# Designing a helical minibinder for nucleoside diphosphate kinase

A catalytic histidine, which ferries phosphate between nucleotides, marks this site on nucleoside diphosphate kinase. Around it lie lysine, arginines and aromatic side chains. All structures and outcomes here are computed, with each mutation's effect inferred from modelling rather than measured.

Target: MERTFLAIKPDGVQRGLVGEIIRRFETKGFTLVGLKFLQVSKELAEQHYGVHRERPFFPSLVEFITSGPVVAMVWEGDGVIASARKIIGATNPLTAEPGTIRGDFGINIGRNLIHGSDAPETAQKEVSLWFTDAELVNWQPHLTPWLHE

Starting binder: SAEEERYERKLNLIDKAYEEMEEVLKKFKESDDASSSKAMAAVAASFDSIVASTIKQIEEEDEDDDDGGDNDEAEELLFDILNLQILILRARR

Predicted structure:
Amino acid sequence: MERTFLAIKPDGVQRGLVGEIIRRFETKGFTLVGLKFLQVSKELAEQHYGVHRERPFFPSLVEFITSGPVVAMVWEGDGVIASARKIIGATNPLTAEPGTIRGDFGINIGRNLIHGSDAPETAQKEVSLWFTDAELVNWQPHLTPWLHE
Amino acid sequence: SAEEERYERKLNLIDKAYEEMEEVLKKFKESDDASSSKAMAAVAASFDSIVASTIKQIEEEDEDDDDGGDNDEAEELLFDILNLQILILRARR
């Protein structure tokens, strides 16, 4: 079963959107398998953005994600990586559609609220970076037969 | 590869946008009006303009294919940088 990494970024947490965001993924029928509320360490932030380590903007990325608490999540379900990114919506606020997280709650350019993994390889890397195996829960909702054919 | 070269060009656009925003912030901090709410609003508008122009250039790199540009990784990085610049601008000294 496919898994994706989602992070509600400091601006999403400050907006008080944590509950609403979780609701959307749960209501879609995806299974929550990891959830943490944390102050991101500098070390974790530097690993997360590590491919950009040589860029002049790298310190800014690290400082932003550590500027306030984050909600890290892992969701499971068929096609969850692509579906989560559709639920999140377009990064550009001019093209983010109503009904998506960014379209409904993105007030200003630059308030994109949440990160979701963009591909299976990235999802596997981000899940492994942000969560230990002990922090992930293997379980099955009682409604799973009703959500899959 | 062509896809790797396209992504590198997007990152170079972000480098430039970041450097432009840093220069604007440096001039603001050196000005006589550094604590003025009117001057701070003008700086925030300048940041928004730099980012909007950069987004257009990033999206132009994807004209040949609609491969999920709705969730462009480069645009996401740019918005994280903008959010930090706004926090720095609003921080008191």

The binder presents mainly helices 1 and 3 to the target. Mutations always belong to the binder, and each trial is compared with the reference, the best design so far.

## Trial 1: F79Q/L84I

In helix 3, F79 rests against target T91, P93, I109, G110 and N112, and L84 against S60, E63 and F64. The pair is predicted to improve binding and becomes the reference. I84 keeps the same neighbours, while Q79 hydrogen-bonds to target N112 and the T91 backbone. An amide may suit these polar loops, though neither mutation is tested alone.

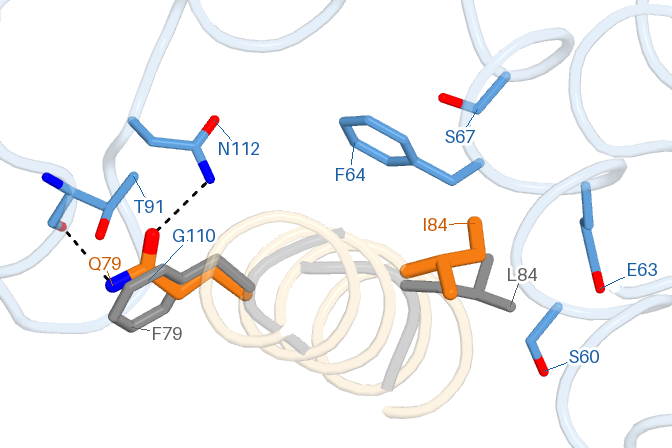
F79Q/L84I near target F64, T91 and N112, with old side chains gray, new ones orange and target residues blue. Throughout, dashed lines are the polar contacts of just the one model drawn; the text goes by what most predictions agree on, which may be fewer bonds.

## Trial 2: Y18S/Q79K

Y18, in helix 1, lies against target P56 and F57, while Q79 bonds to T91 and N112. These mutations are expected to hurt and are dropped. S18 touches only F57, and K79 trades the N112 hydrogen bond for one to the target's I109 backbone. Losing the ring beside F57 is a plausible cost.

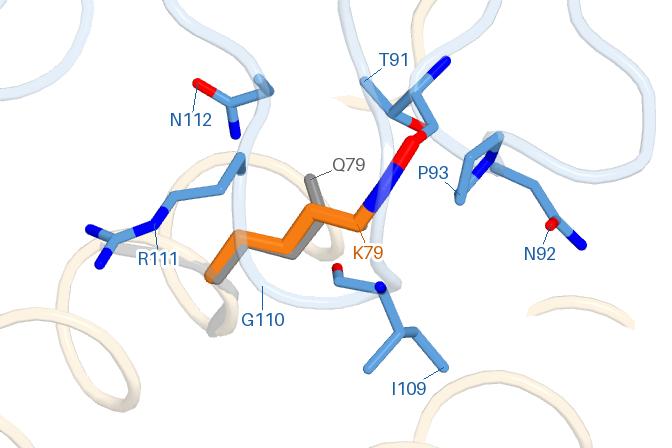
Q79K among target T91, I109, G110 and N112.

## Trial 3: L77V/I88K

L77 nestles among target Y49, H52 and L61, and I88 touches E63. Predicted binding holds level, so the reference stays. V77 exchanges target Y49 for F57, and K88 hydrogen-bonds to S60. A smaller aliphatic residue seems acceptable at 77, unless the lysine masks a loss.

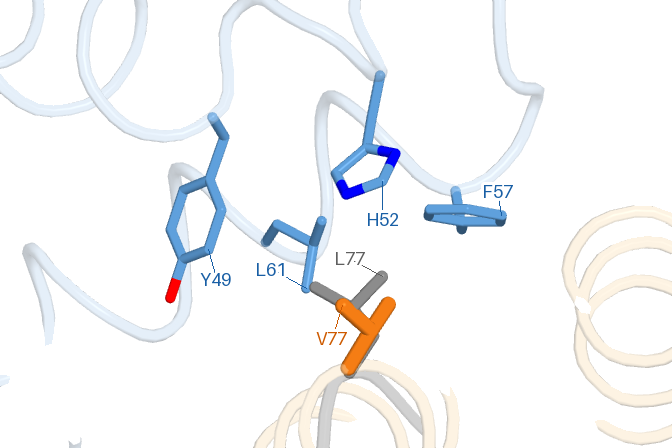
L77V with target Y49, H52, F57 and L61.

## Trial 4: I14K/E73Y

I14 contacts target F57, and E73 sits near the like-charged target D118. The pair is predicted to impair binding severely and is discarded. The model cannot place this variant reliably, so its contacts offer no explanation. A charge against F57 or a bulky ring at 73 could be responsible.

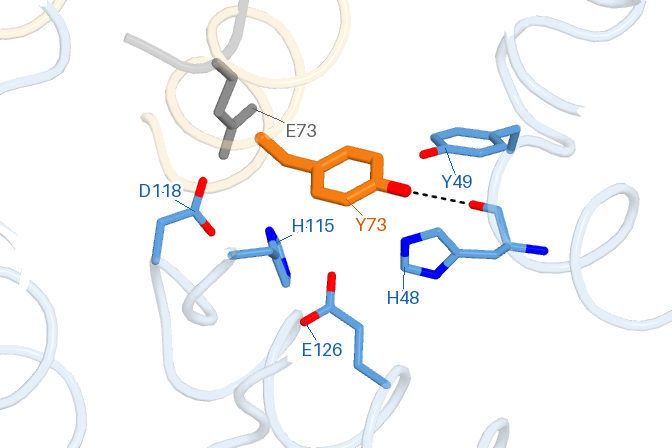
E73Y near target Y49, H115 and D118.

## Trial 5: E8Q/E19F/E59G/E76I

E8 forms a salt bridge with target R55, E19 grazes P56, and E59 hydrogen-bonds to N92. E76 engages target K9, R102 and the catalytic H115. Replacing all four is expected to hurt, leaving the reference in place. Q8 still bonds to R55 and F19 meets P56, but G59 loses contact and I76 merely leans on T91. Removing the acid from this basic pocket is a likely cost.

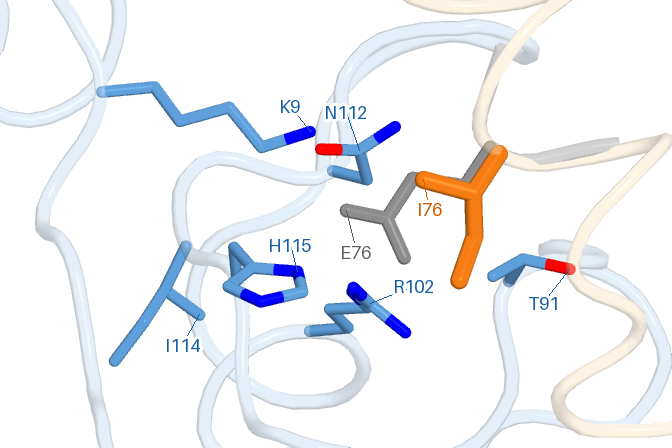
E76I beside target K9, T91, R102 and H115.

## Trial 6: E8K/D72T/D80N/L87Q

E8 and D80 pair with target R55 and K9, while D72 and L87 brush T91 and S67. Binding is predicted to suffer, and the set is dropped. T72 hydrogen-bonds to target R85, N80 bonds to K9 and Y49, and Q87 changes little. Both salt bridges are gone, however, and K8 brings positive charge near R55, which probably outweighs the new bonds.

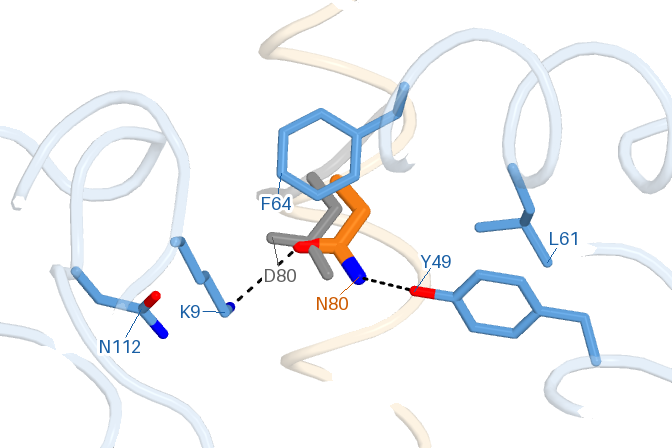
D80N with target K9, Y49 and F64.

## Trial 7: D15E/I55M

D15 pairs with target R55 and touches P56 and F57, while helix 2's I55 meets target I109. No clear change in binding is expected, and neither mutation is kept. E15 preserves its contacts, and M55 additionally reaches target N92. Either acid appears adequate at 15.

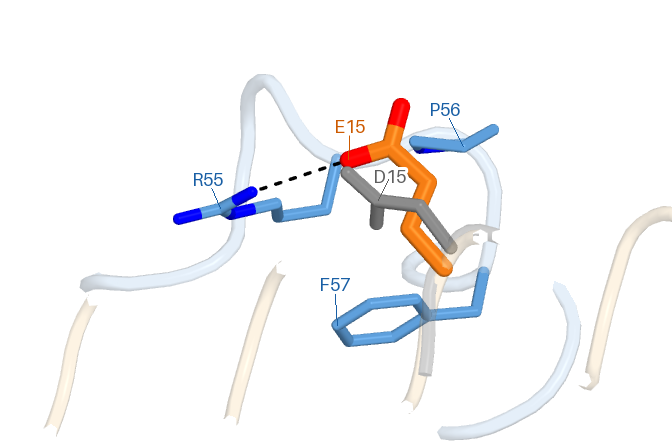
D15E beside target R55, P56 and F57.

## Trial 8: N12S/Q79R

N12 hydrogen-bonds to target R55, and Q79 to T91 and N112. The prediction is essentially unchanged, as is the reference. S12 only skims R55, while R79 bonds to the target's T91 and I109 backbones. Position 79 apparently tolerates a long cation, which points toward Y18S as the problem in trial 2.

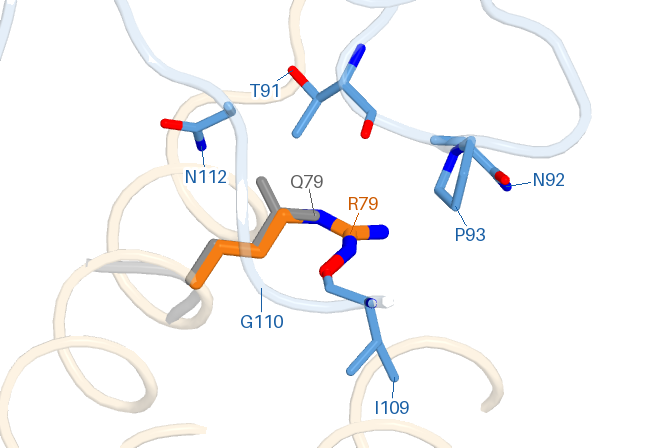
Q79R among target T91, P93, I109 and N112.

## Trial 9: D15E/I84V

D15 pairs with target R55, and I84 covers S60, E63 and F64. This combination is predicted to impair binding and is set aside. Both residues keep their partners, although the binder's N83 loses a hydrogen bond to target D11. Since D15E appeared harmless in trial 7, the shorter valine is the likelier cause, perhaps through looser packing.

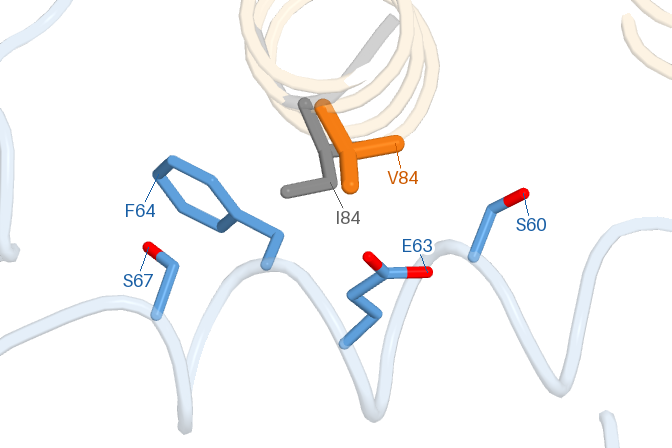
I84V against target S60, E63 and F64.

## Trial 10: L11P/I14L/A52G/E76Q

L11 touches target H52 and R55, I14 meets F57, A52 grazes I109, and E76 pairs with K9 and R102. The four are expected to hurt badly and are rejected. L14 and G52 keep similar contacts, but P11 disengages, and Q76 retains only the hydrogen bond to target H115. Proline may distort helix 1, compounding the lost charge at 76.

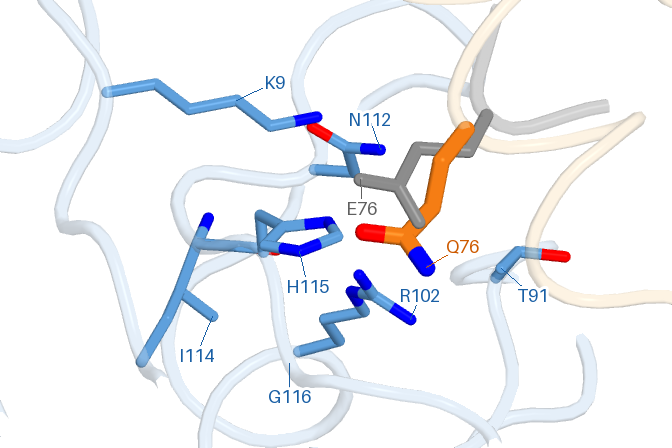
E76Q near target K9, R102 and H115.

## Trial 11: I14A/E19Y/E59Y/N83I

I14 meets target F57, E19 brushes P56, and E59 bonds to N92. N83 hydrogen-bonds to target D11, R111 and the G110 backbone. Weaker binding is predicted, so the reference stands. A14 and Y19 touch F57 and P56, Y59 has no stable partner, and I83 fills its space without hydrogen bonds. Leaving those polar target groups unpaired may contribute.

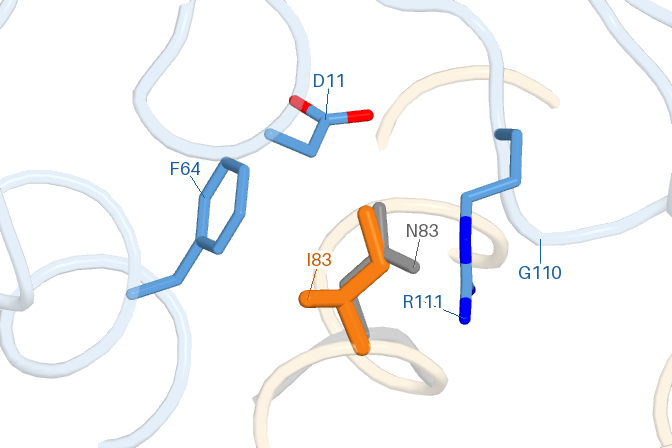
N83I among target D11, F64, G110 and R111.

## Trial 12: D15M/E19D

D15 forms a salt bridge with target R55, while E19 hardly reaches P56. The pair is expected to hurt and is not kept. M15 still lies on P56 and F57, and D19 drifts out of contact. R55 loses both this salt bridge and its bond to binder N12, suggesting that charge matters at 15.

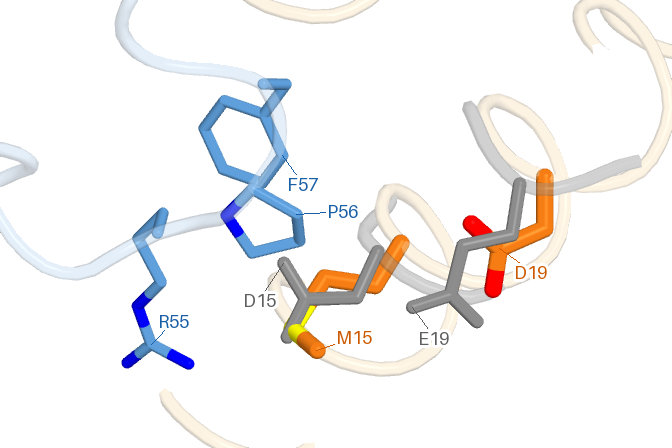
D15M/E19D near target R55, P56 and F57.

## Trial 13: L11D/D15W/N71Q/N83Q

L11 and D15 flank target R55, N71 bonds to R85, G89 and R102, and N83 to D11, G110 and R111. Predicted binding falls sharply, and the variant is discarded. The aspartate at 11 pairs with target R55 but leaves H52, while W15 gives up its salt bridge. Q71 loses its hydrogen bonds, and Q83 keeps only the one to G110. The longer amides may fit these sites poorly, though blame cannot be divided.

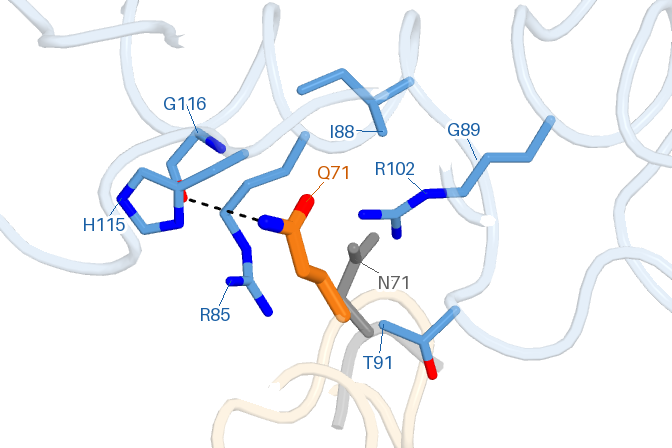
N71Q beside target R85, G89 and R102.

## Trial 14: L77R/D80V

L77 sits among target Y49, H52 and L61, and D80 pairs with K9. Together the mutations are predicted to impair binding greatly, and both are dropped. No trustworthy binding mode emerges. Plausibly, arginine fits the largely nonpolar patch badly while valine deprives K9 of a partner.

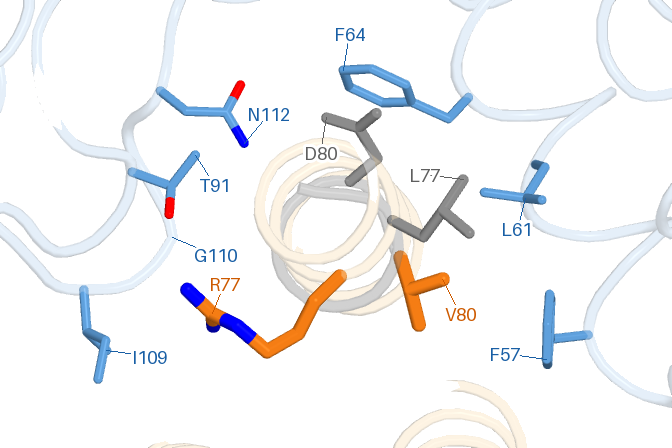
L77R/D80V laid onto the reference's pose, near target F57, L61 and F64.

## Trial 15: I14W/G69I/L77W/N83M

I14 contacts target F57, G69 skims A90, L77 meets Y49, H52 and L61, and N83 bonds to D11, G110 and R111. The set is expected to hurt considerably and goes no further. W14 scarcely reaches F57, I69 meets target D118, W77 adds F57, and M83 makes no hydrogen bonds. Crowding by the tryptophans may add to that polar loss.

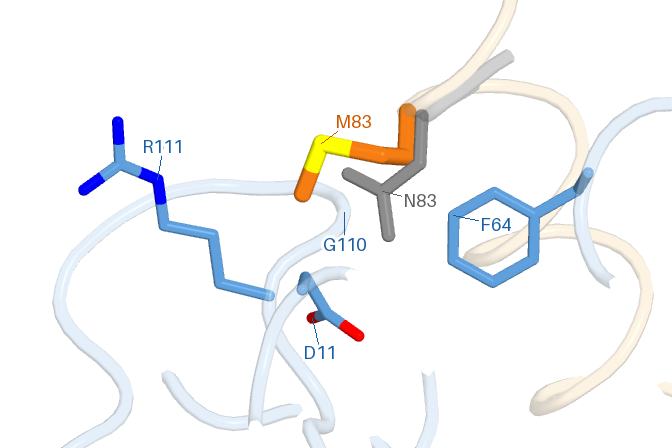
N83M with target D11, F64, G110 and R111.

## Trial 16: D15E/Y18H/D72E/I88K

D15 pairs with target R55, Y18 lies on P56 and F57, D72 grazes T91, and I88 touches E63. This set is expected to help and becomes the reference. E15 keeps its salt bridge, H18 stays on F57 and hydrogen-bonds to S60, and E72 and K88 form salt bridges with target R85 and E63. These additions may outweigh losses elsewhere, including binder E76's bridge to R102. D15E and I88K each appeared in neutral trials, so Y18H and D72E are plausible contributors, but neither is isolated.

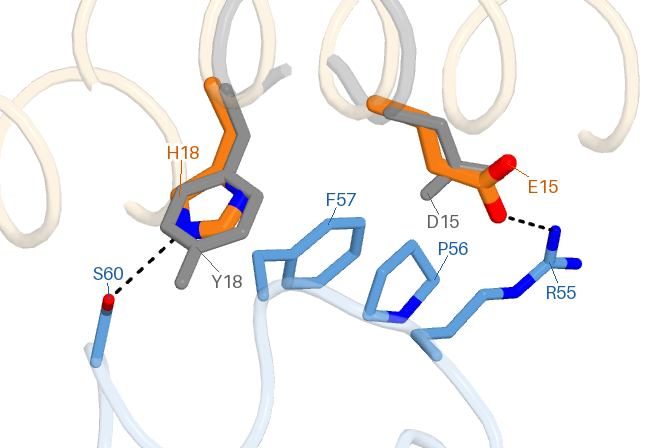
D15E/Y18H beside target R55, P56, F57 and S60.

## What the target wants

The best design overall comes from trial 16. It carries D15E/Y18H/D72E/F79Q/L84I/I88K and is predicted to bind better than the start, with a confidently modelled interface.

Final binder: SAEEERYERKLNLIEKAHEEMEEVLKKFKESDDASSSKAMAAVAASFDSIVASTIKQIEEEDEDDDDGGDNEEAEELLQDILNIQILKLRARR

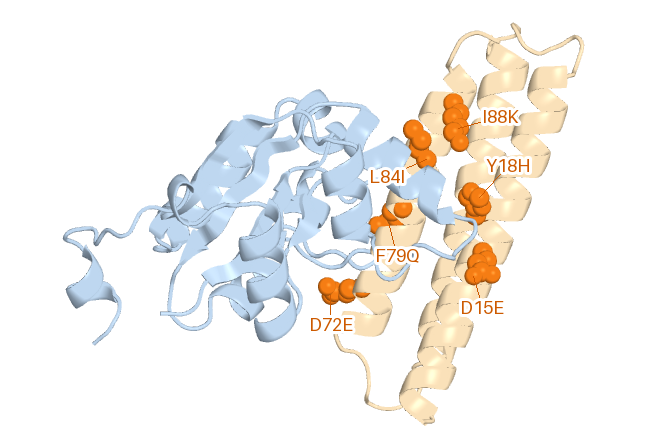
The final complex, with the target pale blue, the binder pale orange and side chains that differ from the start as orange spheres.

The predictions, all drawn from combined mutations, favor acids facing the target's basic residues: binder positions 8 and 15 toward R55, 76 and 80 toward K9, and possibly 72 toward R85. Lysine at 88 can complement target E63.

Around target H52, F57, L61 and F64, they favor medium aliphatic side chains at binder positions 11, 14, 77 and 84, with isoleucine over valine at 84 and a ring at 18. Along the polar loops, they favor asparagine at 71 and 83 and a long hydrogen-bond donor such as glutamine at 79.

They argue against removing the paired acids, putting proline in helix 1, placing a positive charge or tryptophan at 14 or 77, and making position 83 nonpolar.